# Mutational analysis of an antibody Fv against an ArsR-type helix-turn-helix protein

The target is a bacterial protein containing an ArsR-type helix-turn-helix domain. Its binding site is largely helical and rich in charged side chains. The binder is an antibody Fv, made of heavy-chain (HC) and light-chain (LC) variable domains.

Target sequence: MADFKKTDFIKVSNCLKAIAHPIRIQIIEHLRKKEMNVTELIKATKVKQANLSQHLSQLRGKEIVNTRKEGNIVFYSLKKHEVTEIIDLMRKYVCKSK

Starting design: VH: QVQLQESGPGLVKPSQTLSLTCTVSAYDDSGIDYWNWIRQHPGKGLEWIGYISYFGYIYYNPSLKSRVTISRDTSKNQFSLKLSSVTAADTAVYYCARGLLLRRIDSWGQGTTLTVSS VL: DIQMTQSPSSLSASVGDRVTITCRASQNIDNYLAWYQQKPGKVPKPLIYSASNLQSGVPSRFSGSGSGTDFTLTISSLQPEDVATYFCHQYYGYRHTFGAGTKLELK

Predicted structure:
């Protein structure tokens, strides 16, 4: 029972677009290991804060990541761990170099 | 169907390091694997120890993290558990297990009993 | 870490009875919950995944329900072969935990 409605095509497309960027894939790959604050993510991705904030906002807008505050520090974690399986399947089967 | 078999010493003295190996056979290489270690204390429930994933991501139970190491040898279709500084509280049946889709466990090994005794 | 509180710890029931076993998570785990059956001397066998989805080959008398923090495994009409220990398993987030188990016996 897997009939797609018109709104489902748009919804799935927008979720895929949210992860379809090298920087956002890097963010996901770091967050799959552990929760990270903005400073750690800047260091790990080598992306300036303003640009990183845009990418984090896109991930948060599709509920791919969660935030929590500890004092003045914002920590990010994965909410939809399924995205790591999507990336892994792409790596293993779809984007094979051979 | 994927088959898992634990092997190890059966008896370990207190303060030593437990070393177990899980051998995987009939591996179908379908999906993204999560290779787990789980133990069951006598007459009690199950305790997840940790896993190593297909691409090498490793996660441990926080209560055991300081004493546990999970590794794998893909050339031998094996993954291993080392648990250091064992005590009588570590006596249990140890299972290896395969996780798939959303990391849920779909295949279990036969289990191997480990006893920690002087 | 997410604690799983499973109840009851044991129960006795007669063939044909409706049996209900519950698990409560210490925080919201959406539907990332599985149920397993372990018969005496045997390895655990998967029954339910994603809280309510019946694993292939599992009899239809088994069902799961719930989301968030409260989850239920139901056996609609107990059979003699259902004597086992049942436990839940949360696989939300980074780490996994199991409930302590429910030992089901025939009355």
């Amino acid at each position: 029972m897997a009939d797609f409605k018109k709104t489902d095509f748009i919804k799935v497309s927008n979720c895929l677009k949210a992860i379809a960027h090298p920087i956002r894939i890097q963010i996901i790959e770091h967050l799959r290991k552990k929760e990270m604050n903005v400073t750690e993510l800047i260091k790990a991705t080598k992306v300036k804060q303003a640009n990183l904030s845009q990418h984090l906002s896109q991930l948060r807008g599709k509920e791919i990541v969660n935030t929590r505050k500890e004092g003045n520090i914002v920590f990010y974690s994965l909410k939809k761990h399924e995205v790591t399986e999507i990336i892994d399947l792409m790596r293993k089967y779809v984007c094979k170099s051979k | 169907q994927v088959q898992l078999q634990e092997s190890g010493p059966g008896l370990v003295k207190p303060s030593q390091t437990l070393s177990l190996t899980c051998t995987v056979s009939a591996y179908d290489d379908s999906g993204i694997d999560y290779w787990n270690w789980i133990r069951q204390h006598p007459g009690k429930g199950l305790e997840w120890i940790g896993y190593i994933s297909y691409f090498g991501y490793i996660y441990y139970n926080p209560s055991l993290k300081s004493r546990v190491t999970i590794s794998r040898d893909t050339s031998k279709n094996q993954f291993s558990l080392k648990l250091s500084s064992v005590t009588a509280a570590d006596t249990a049946v140890y299972y290896c297990a395969r996780g798939l889709l959303l990391r849920r466990i779909d295949s279990w090994g036969q289990g191997t009993t480990l006893t920690v005794s002087s | 870490d997410i604690q799983m509180t499973q109840s009851p710890s044991s129960l006795s029931a007669s063939v044909g009875d409706r049996v209900t076993i519950t698990c409560r998570a210490s925080q919201n785990i959406d539907n990332y919950l599985a149920w397993y059956q372990q018969k005496p001397g045997k390895v655990p066998k998967p029954l339910i995944y994603s809280a309510s989805n019946l694993q292939s080959g599992v009899p239809s008398r088994f069902s799961g329900s719930g989301s968030g923090t409260d989850f239920t495994l139901t056996i609609s009409s107990l059979q003699p072969e259902d004597v086992a220990t049942y436990f839940c398993h949360q696989y939300y987030g980074y780490r996994h935990t199991f409930g302590a188990g429910t030992k089901l016996e025939l009355k």

Residues are numbered sequentially along each chain, not by an antibody scheme, and those without an HC or LC prefix belong to the target. The starting Fv spans two patches, one around E29, R32 and K33 and the other running from H81 to Y93. All structures and binding effects described here are computed, not measured. Each step mutates the incumbent, the best design so far, and is judged against it.

## The heavy-chain loops and the helical face

Step 1 introduces HC Y27K, whose predicted effect is stronger binding. The tyrosine, in CDR-H1, only grazes K92, and the lysine makes no lasting contact, so the benefit is probably indirect. HC D29 trades its backbone hydrogen bonds with K92 and Y93 for packing and a new hydrogen bond with Y93, while HC R103 gains a salt bridge to E85. This variant becomes the incumbent.

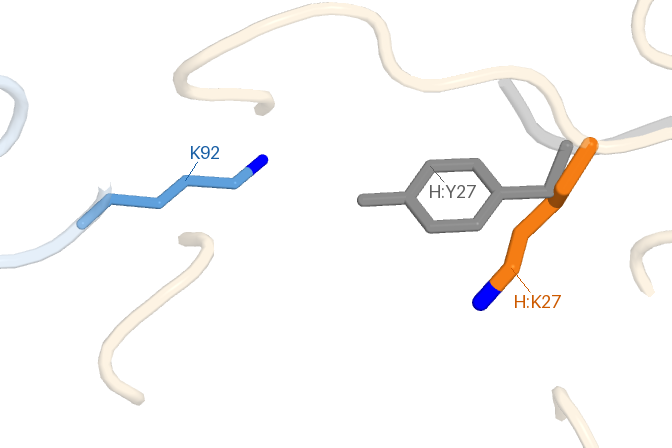
HC Y27K near K92, with the old side chain in gray, the new one in orange and target residues in blue. Each close-up shows one of several predicted models, with close polar atoms joined by dashes; a bond that most other predictions lack is treated as absent in the text.

In step 2, the predicted effect of HC R103Y with LC Y32F is strongly detrimental. The first mutation removes the charge that pairs with E85, and the second removes the hydroxyl that bonds to E82. The variant cannot be placed reliably on the target. Losing partners for these glutamates is a plausible cause, but the mutations cannot be judged separately.

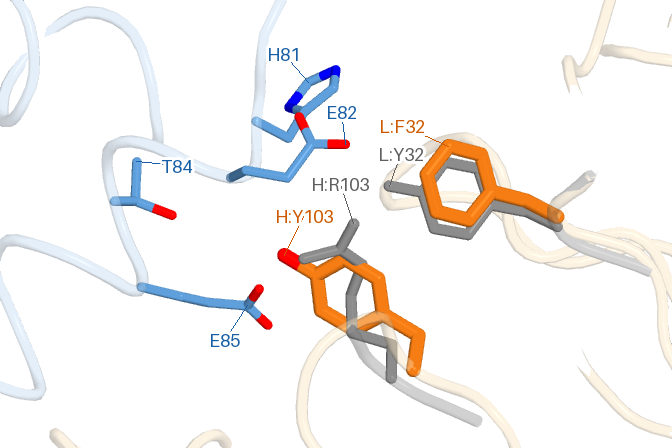
HC R103Y and LC Y32F, laid onto the earlier pose, with H81, E82, T84 and E85.

The model in step 3 suggests that HC Y57R greatly loosens binding. This CDR-H2 tyrosine hydrogen-bonds to E29 and lies against R32 and K33. Arginine might pair with E29, but it replaces a neutral ring with a positive charge beside two basic residues, and no dependable pose emerges.

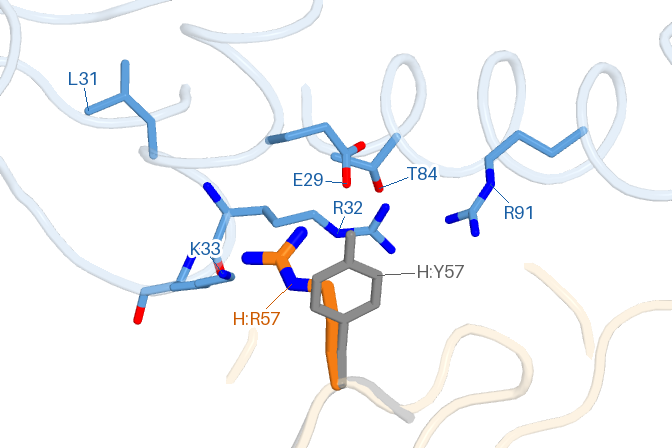
HC Y57R, laid onto the earlier pose, with E29, L31, R32, K33, T84 and R91.

Step 4 combines HC Y54W and HC L102N, which together are expected to disfavor complex formation. HC Y54 rests on K92, while HC L102, in CDR-H3, packs against E82 and bonds to E85 through its backbone. The bulkier ring or the more polar asparagine could disturb this packing, but the pose is uncertain and neither mutation is isolated.

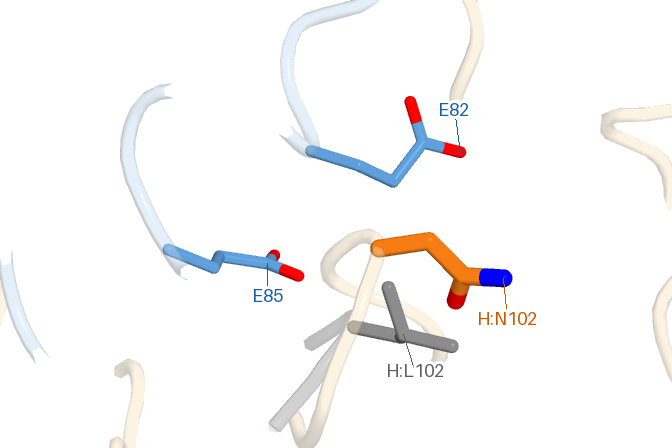
HC L102N beside E82 and E85.

In step 5, HC F55Q yields a binder expected to grip the target far less firmly. The phenylalanine lies across D88, R91 and K92, whose charged tips are carried on carbon chains that can support a ring. Glutamine offers hydrogen bonding but no comparable flat, nonpolar face, which may be why the complex loses its defined pose.

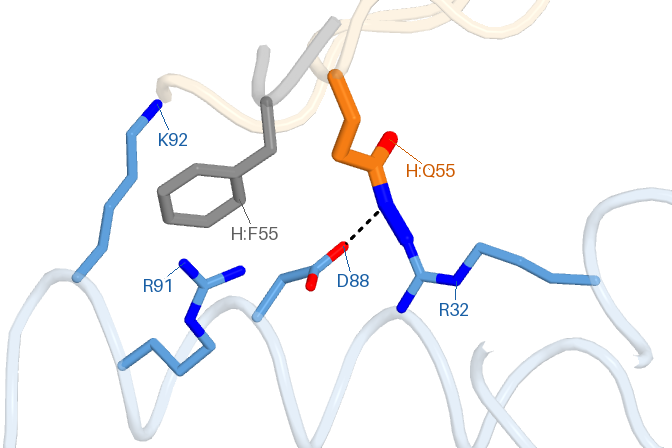
HC F55Q with R32, D88, R91 and K92.

Introducing HC I32T in step 6 sharply decreases predicted affinity. This CDR-H1 isoleucine nestles against D88, L89 and K92. Threonine retains the branching but is smaller and polar, so it presumably fills the space less well, and the model finds no convincing placement.

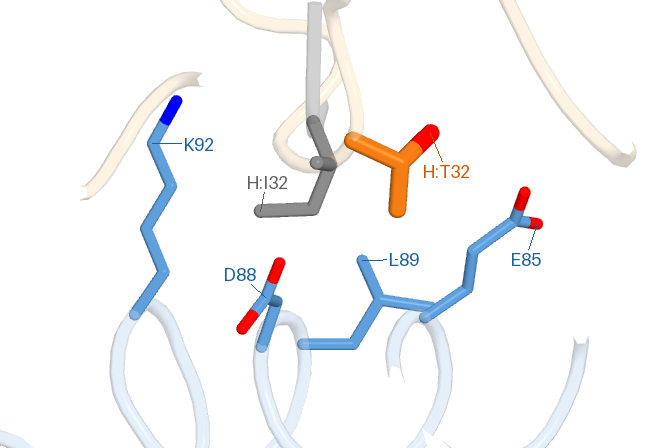
HC I32T with E85, D88, L89 and K92.

The predicted effect of HC Y54P, in step 7, is much weaker binding, with no trustworthy pose. Proline removes the ring that covers K92 and also restricts the backbone of CDR-H2. Either change could account for the loss.

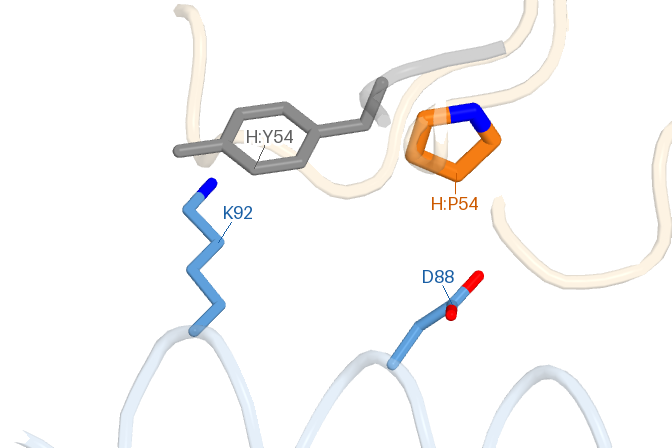
HC Y54P, laid onto the earlier pose, with D88 and K92.

## CDR-H3 and the surface around E85

For step 8, HC L100I with HC L101H, the computed effect on affinity is beneficial. HC position 100 has no persistent target contact before or after. HC L101 packs against E85 and L89, whereas the histidine merely brushes E85. Elsewhere, HC I32 extends its packing to E85, and HC R103 loses its salt bridge, which is therefore not indispensable. These contacts do not clearly explain the gain, and neither mutation can take the credit alone. Both pass into the new incumbent.

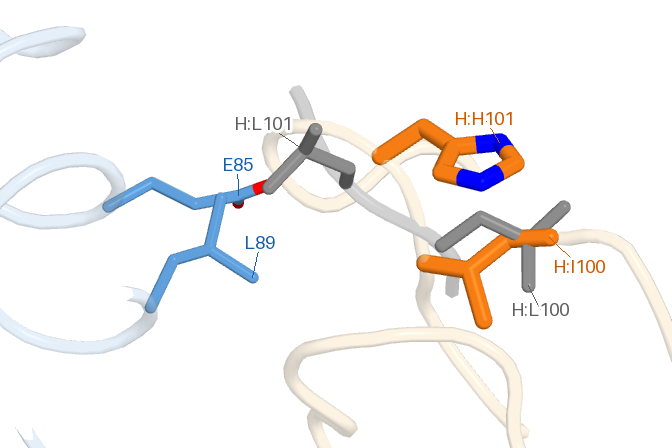
HC L100I and HC L101H with E85 and L89.

## CDR-H2, CDR-H1 and the basic side chains

In step 9, the modeled complex indicates that HC Y57I loosens binding substantially. In the current incumbent, the tyrosine hydrogen-bonds to R91 as well as E29 and still lies against R32 and K33. Isoleucine keeps only a glancing contact with K33, and LC Y92 loses a hydrogen bond to the K79 backbone. Hydrophobicity alone appears insufficient here.

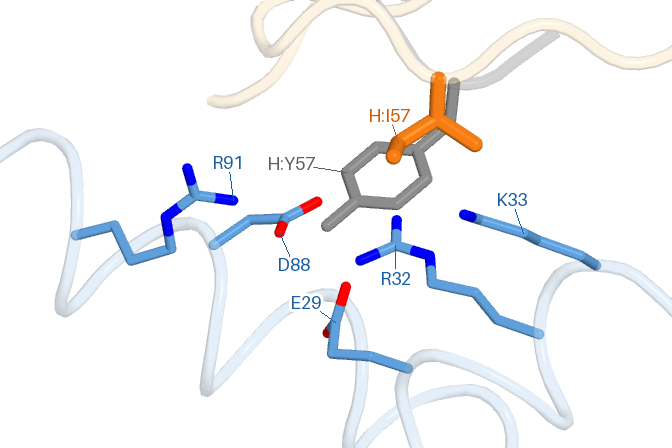
HC Y57I with E29, R32, K33, D88 and R91.

HC Y57E, in step 10, is predicted to disfavor complex formation strongly. The glutamate forms a salt bridge with R91, but it sits close to the like charge of E29 and gives up the packing on R32 and K33. New contacts appear at H81 and L78, while HC G31 loses its bond to Y93, and HC I32 and HC Y34 lose their contacts with E85. With either charge faring poorly, this mixed patch seems to suit a neutral ring bearing a hydroxyl.

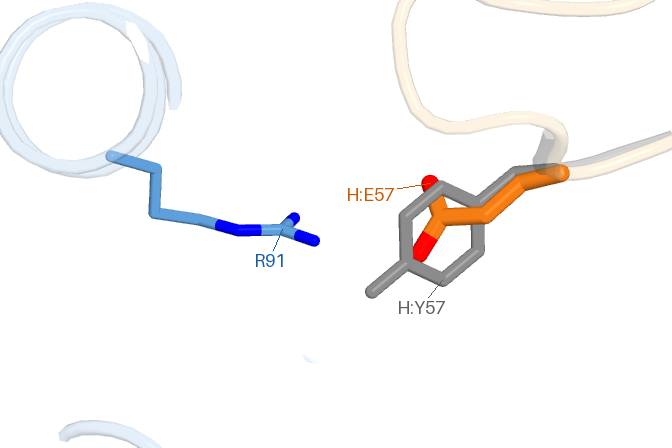
HC Y57E beside R91, with the old binder laid onto the new pose.

In step 11, HC I32V gives a binder predicted to hold the target far less firmly, and its pose is unresolved. Valine is nonpolar and only one carbon smaller than the isoleucine that touches E85, D88, L89 and K92. Read alongside the threonine result, this points to lost volume and reach as the shared problem.

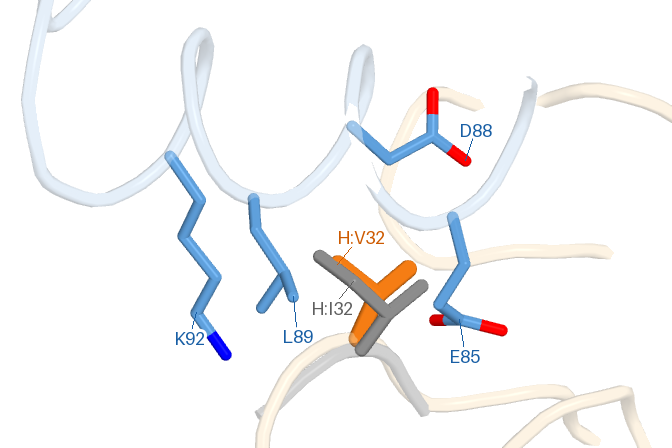
HC I32V with E85, D88, L89 and K92.

Introducing HC F55G and HC Y57R together in step 12 greatly lowers modeled affinity and leaves no credible pose. The pair removes the rings covering D88, R91 and K92 on one side and R32 and K33 on the other. Because HC Y57R was already very damaging alone, the result says little about the glycine.

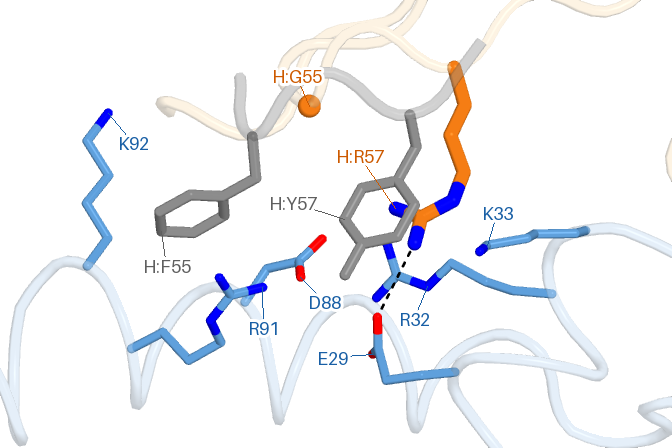
HC F55G and HC Y57R with E29, R32, K33, D88, R91 and K92.

In step 13, binding is expected to become much weaker with HC F55H. Histidine preserves an aromatic ring opposite D88, R91 and K92, yet the model cannot settle on a pose. Its smaller, more polar ring seems a poor substitute for the broad hydrocarbon face of phenylalanine.

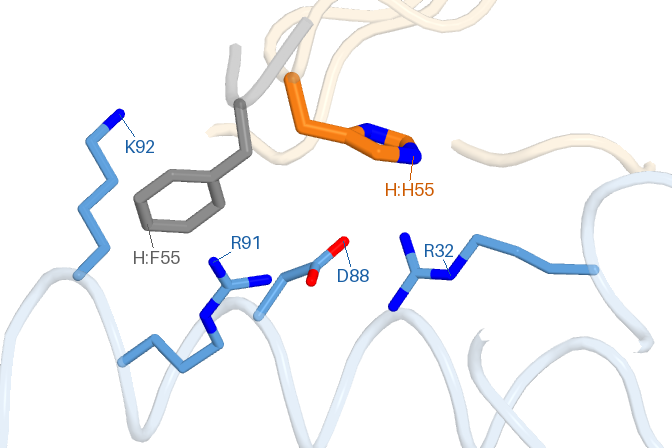
HC F55H with R32, D88, R91 and K92.

The expected effect of HC Y54S, in step 14, is severely detrimental, and the binding geometry becomes uncertain. Serine keeps a hydroxyl but is too short to cover K92 as tyrosine does. Since it lacks proline's backbone restriction, loss of the ring is the simplest explanation for both results.

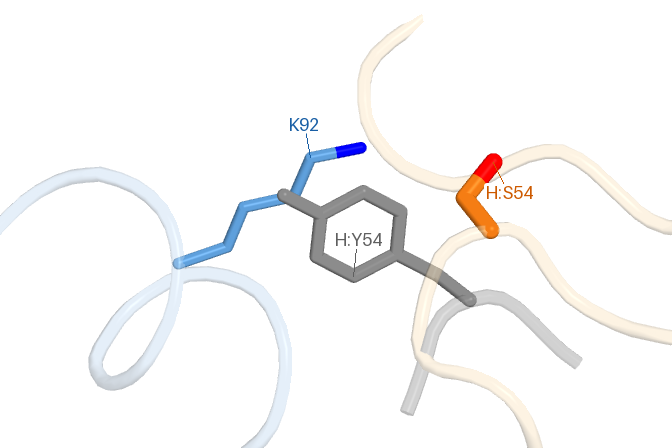
HC Y54S beside K92.

Modeling in step 15 suggests that HC F55M greatly loosens the complex, which again has no reliable pose. Methionine is nonpolar and close to phenylalanine in size, but it is flexible and lacks a flat face. Shape therefore seems to matter for packing across D88, R91 and K92.

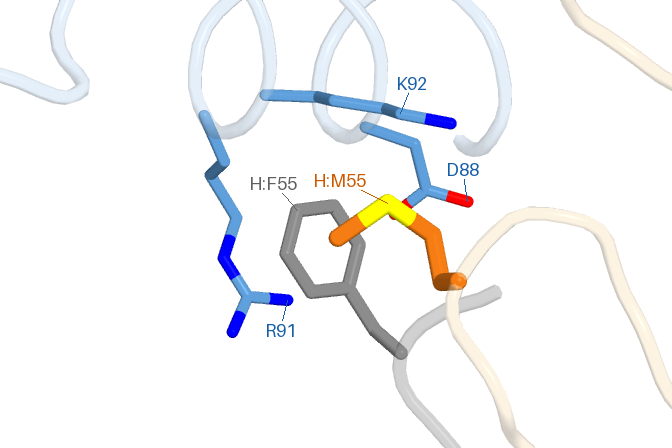
HC F55M with D88, R91 and K92.

## CDR-L3 near H81 and CDR-H2 near R91

In step 16, LC Y92R is expected to favor complex formation. The tyrosine hydrogen-bonds to the K79 backbone and packs against H81, and the arginine keeps only the hydrogen bond. A positive charge may suit the acidic surface around E82, but no new salt bridge appears, so the contacts leave the gain unexplained. The variant takes over as the incumbent.

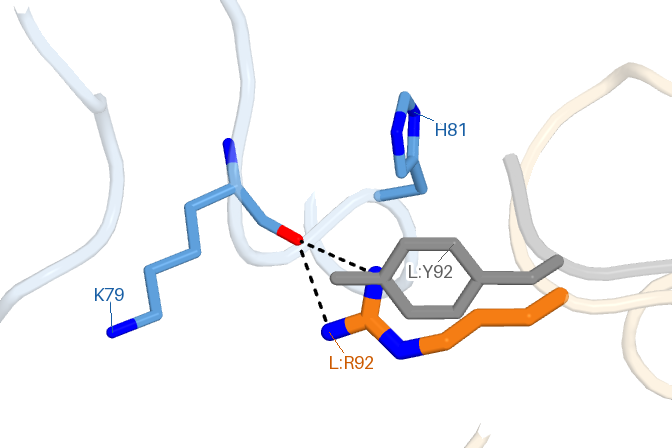
LC Y92R with K79 and H81.

LC Y94Q, in step 17, yields a binder predicted to grip about as firmly as the incumbent. The tyrosine rests against R32 and H81. Glutamine gives up R32 but keeps the packing on H81 and adds a hydrogen bond to it, in what looks like an even exchange. The incumbent retains its tyrosine.

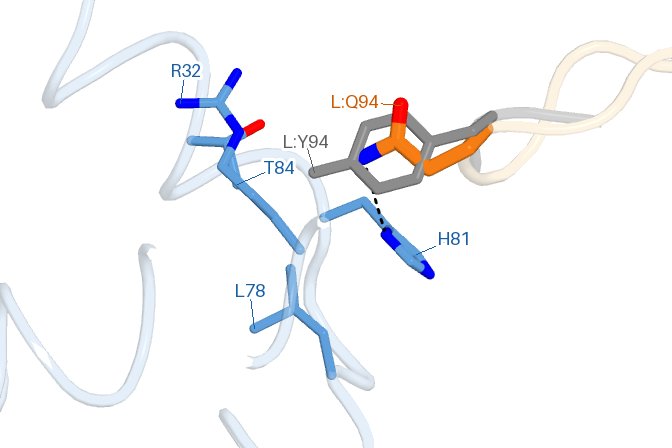
LC Y94Q with R32, L78, H81 and T84.

Introducing HC F55L in step 18 causes a large fall in computed affinity, with no well-supported pose. Leucine is hydrophobic, but its branched side chain presumably cannot span D88, R91 and K92 as the ring does. Every replacement tried here lacks the combination of breadth, flatness and low polarity that phenylalanine provides.

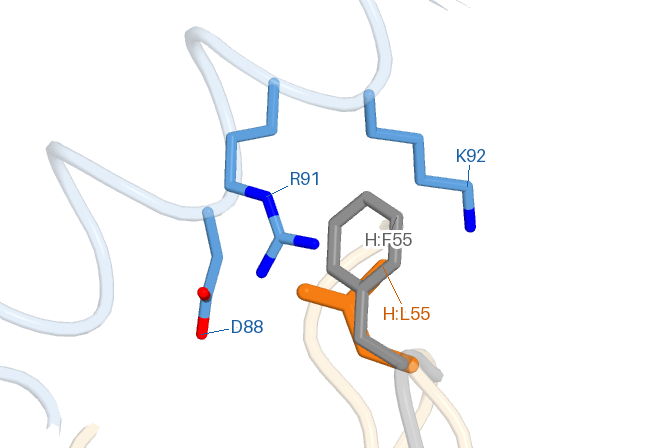
HC F55L with D88, R91 and K92.

## The interface as a whole

The best design carries HC Y27K, HC L100I, HC L101H and LC Y92R. It is predicted to bind far better than the starting Fv, although its modeled interface is only moderately certain.

Final design: VH: QVQLQESGPGLVKPSQTLSLTCTVSAKDDSGIDYWNWIRQHPGKGLEWIGYISYFGYIYYNPSLKSRVTISRDTSKNQFSLKLSSVTAADTAVYYCARGIHLRRIDSWGQGTTLTVSS VL: DIQMTQSPSSLSASVGDRVTITCRASQNIDNYLAWYQQKPGKVPKPLIYSASNLQSGVPSRFSGSGSGTDFTLTISSLQPEDVATYFCHQYRGYRHTFGAGTKLELK

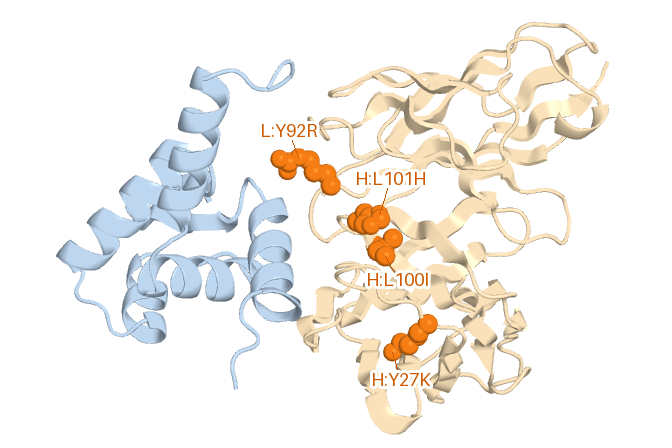
The whole final complex, with the target in pale blue, the binder in pale orange and side chains that differ from the start as orange spheres.

The predictions favor a binder that covers this target's charged side chains with closely fitting rings and nonpolar groups. HC I32, HC Y54, HC F55 and HC Y57 appear to carry the interface. They supply a full-length isoleucine against E85, D88, L89 and K92, a tyrosine over K92, a phenylalanine across D88, R91 and K92, and a tyrosine that bonds to E29 while lying on R32 and K33.

Around this core, HC D29 and HC G31 engage K92 and Y93, HC Y34 bonds to E85, and HC Y59 bonds to the R32 backbone, although none is tested by mutation. LC Y32 and HC L102 meet E82 and seem worth keeping, but they are changed only in pairs with other residues. LC D30 remains close to the like charge of E82, at an untested cost.

The predictions allow more freedom at the margins, accepting lysine at HC 27, isoleucine and histidine together at HC 100 and 101, arginine at LC 92, and tyrosine or glutamine at LC 94. They argue against shortening HC I32, removing the ring of HC Y54, replacing HC F55 even with another hydrophobic residue, or putting a charged or aliphatic side chain at HC 57.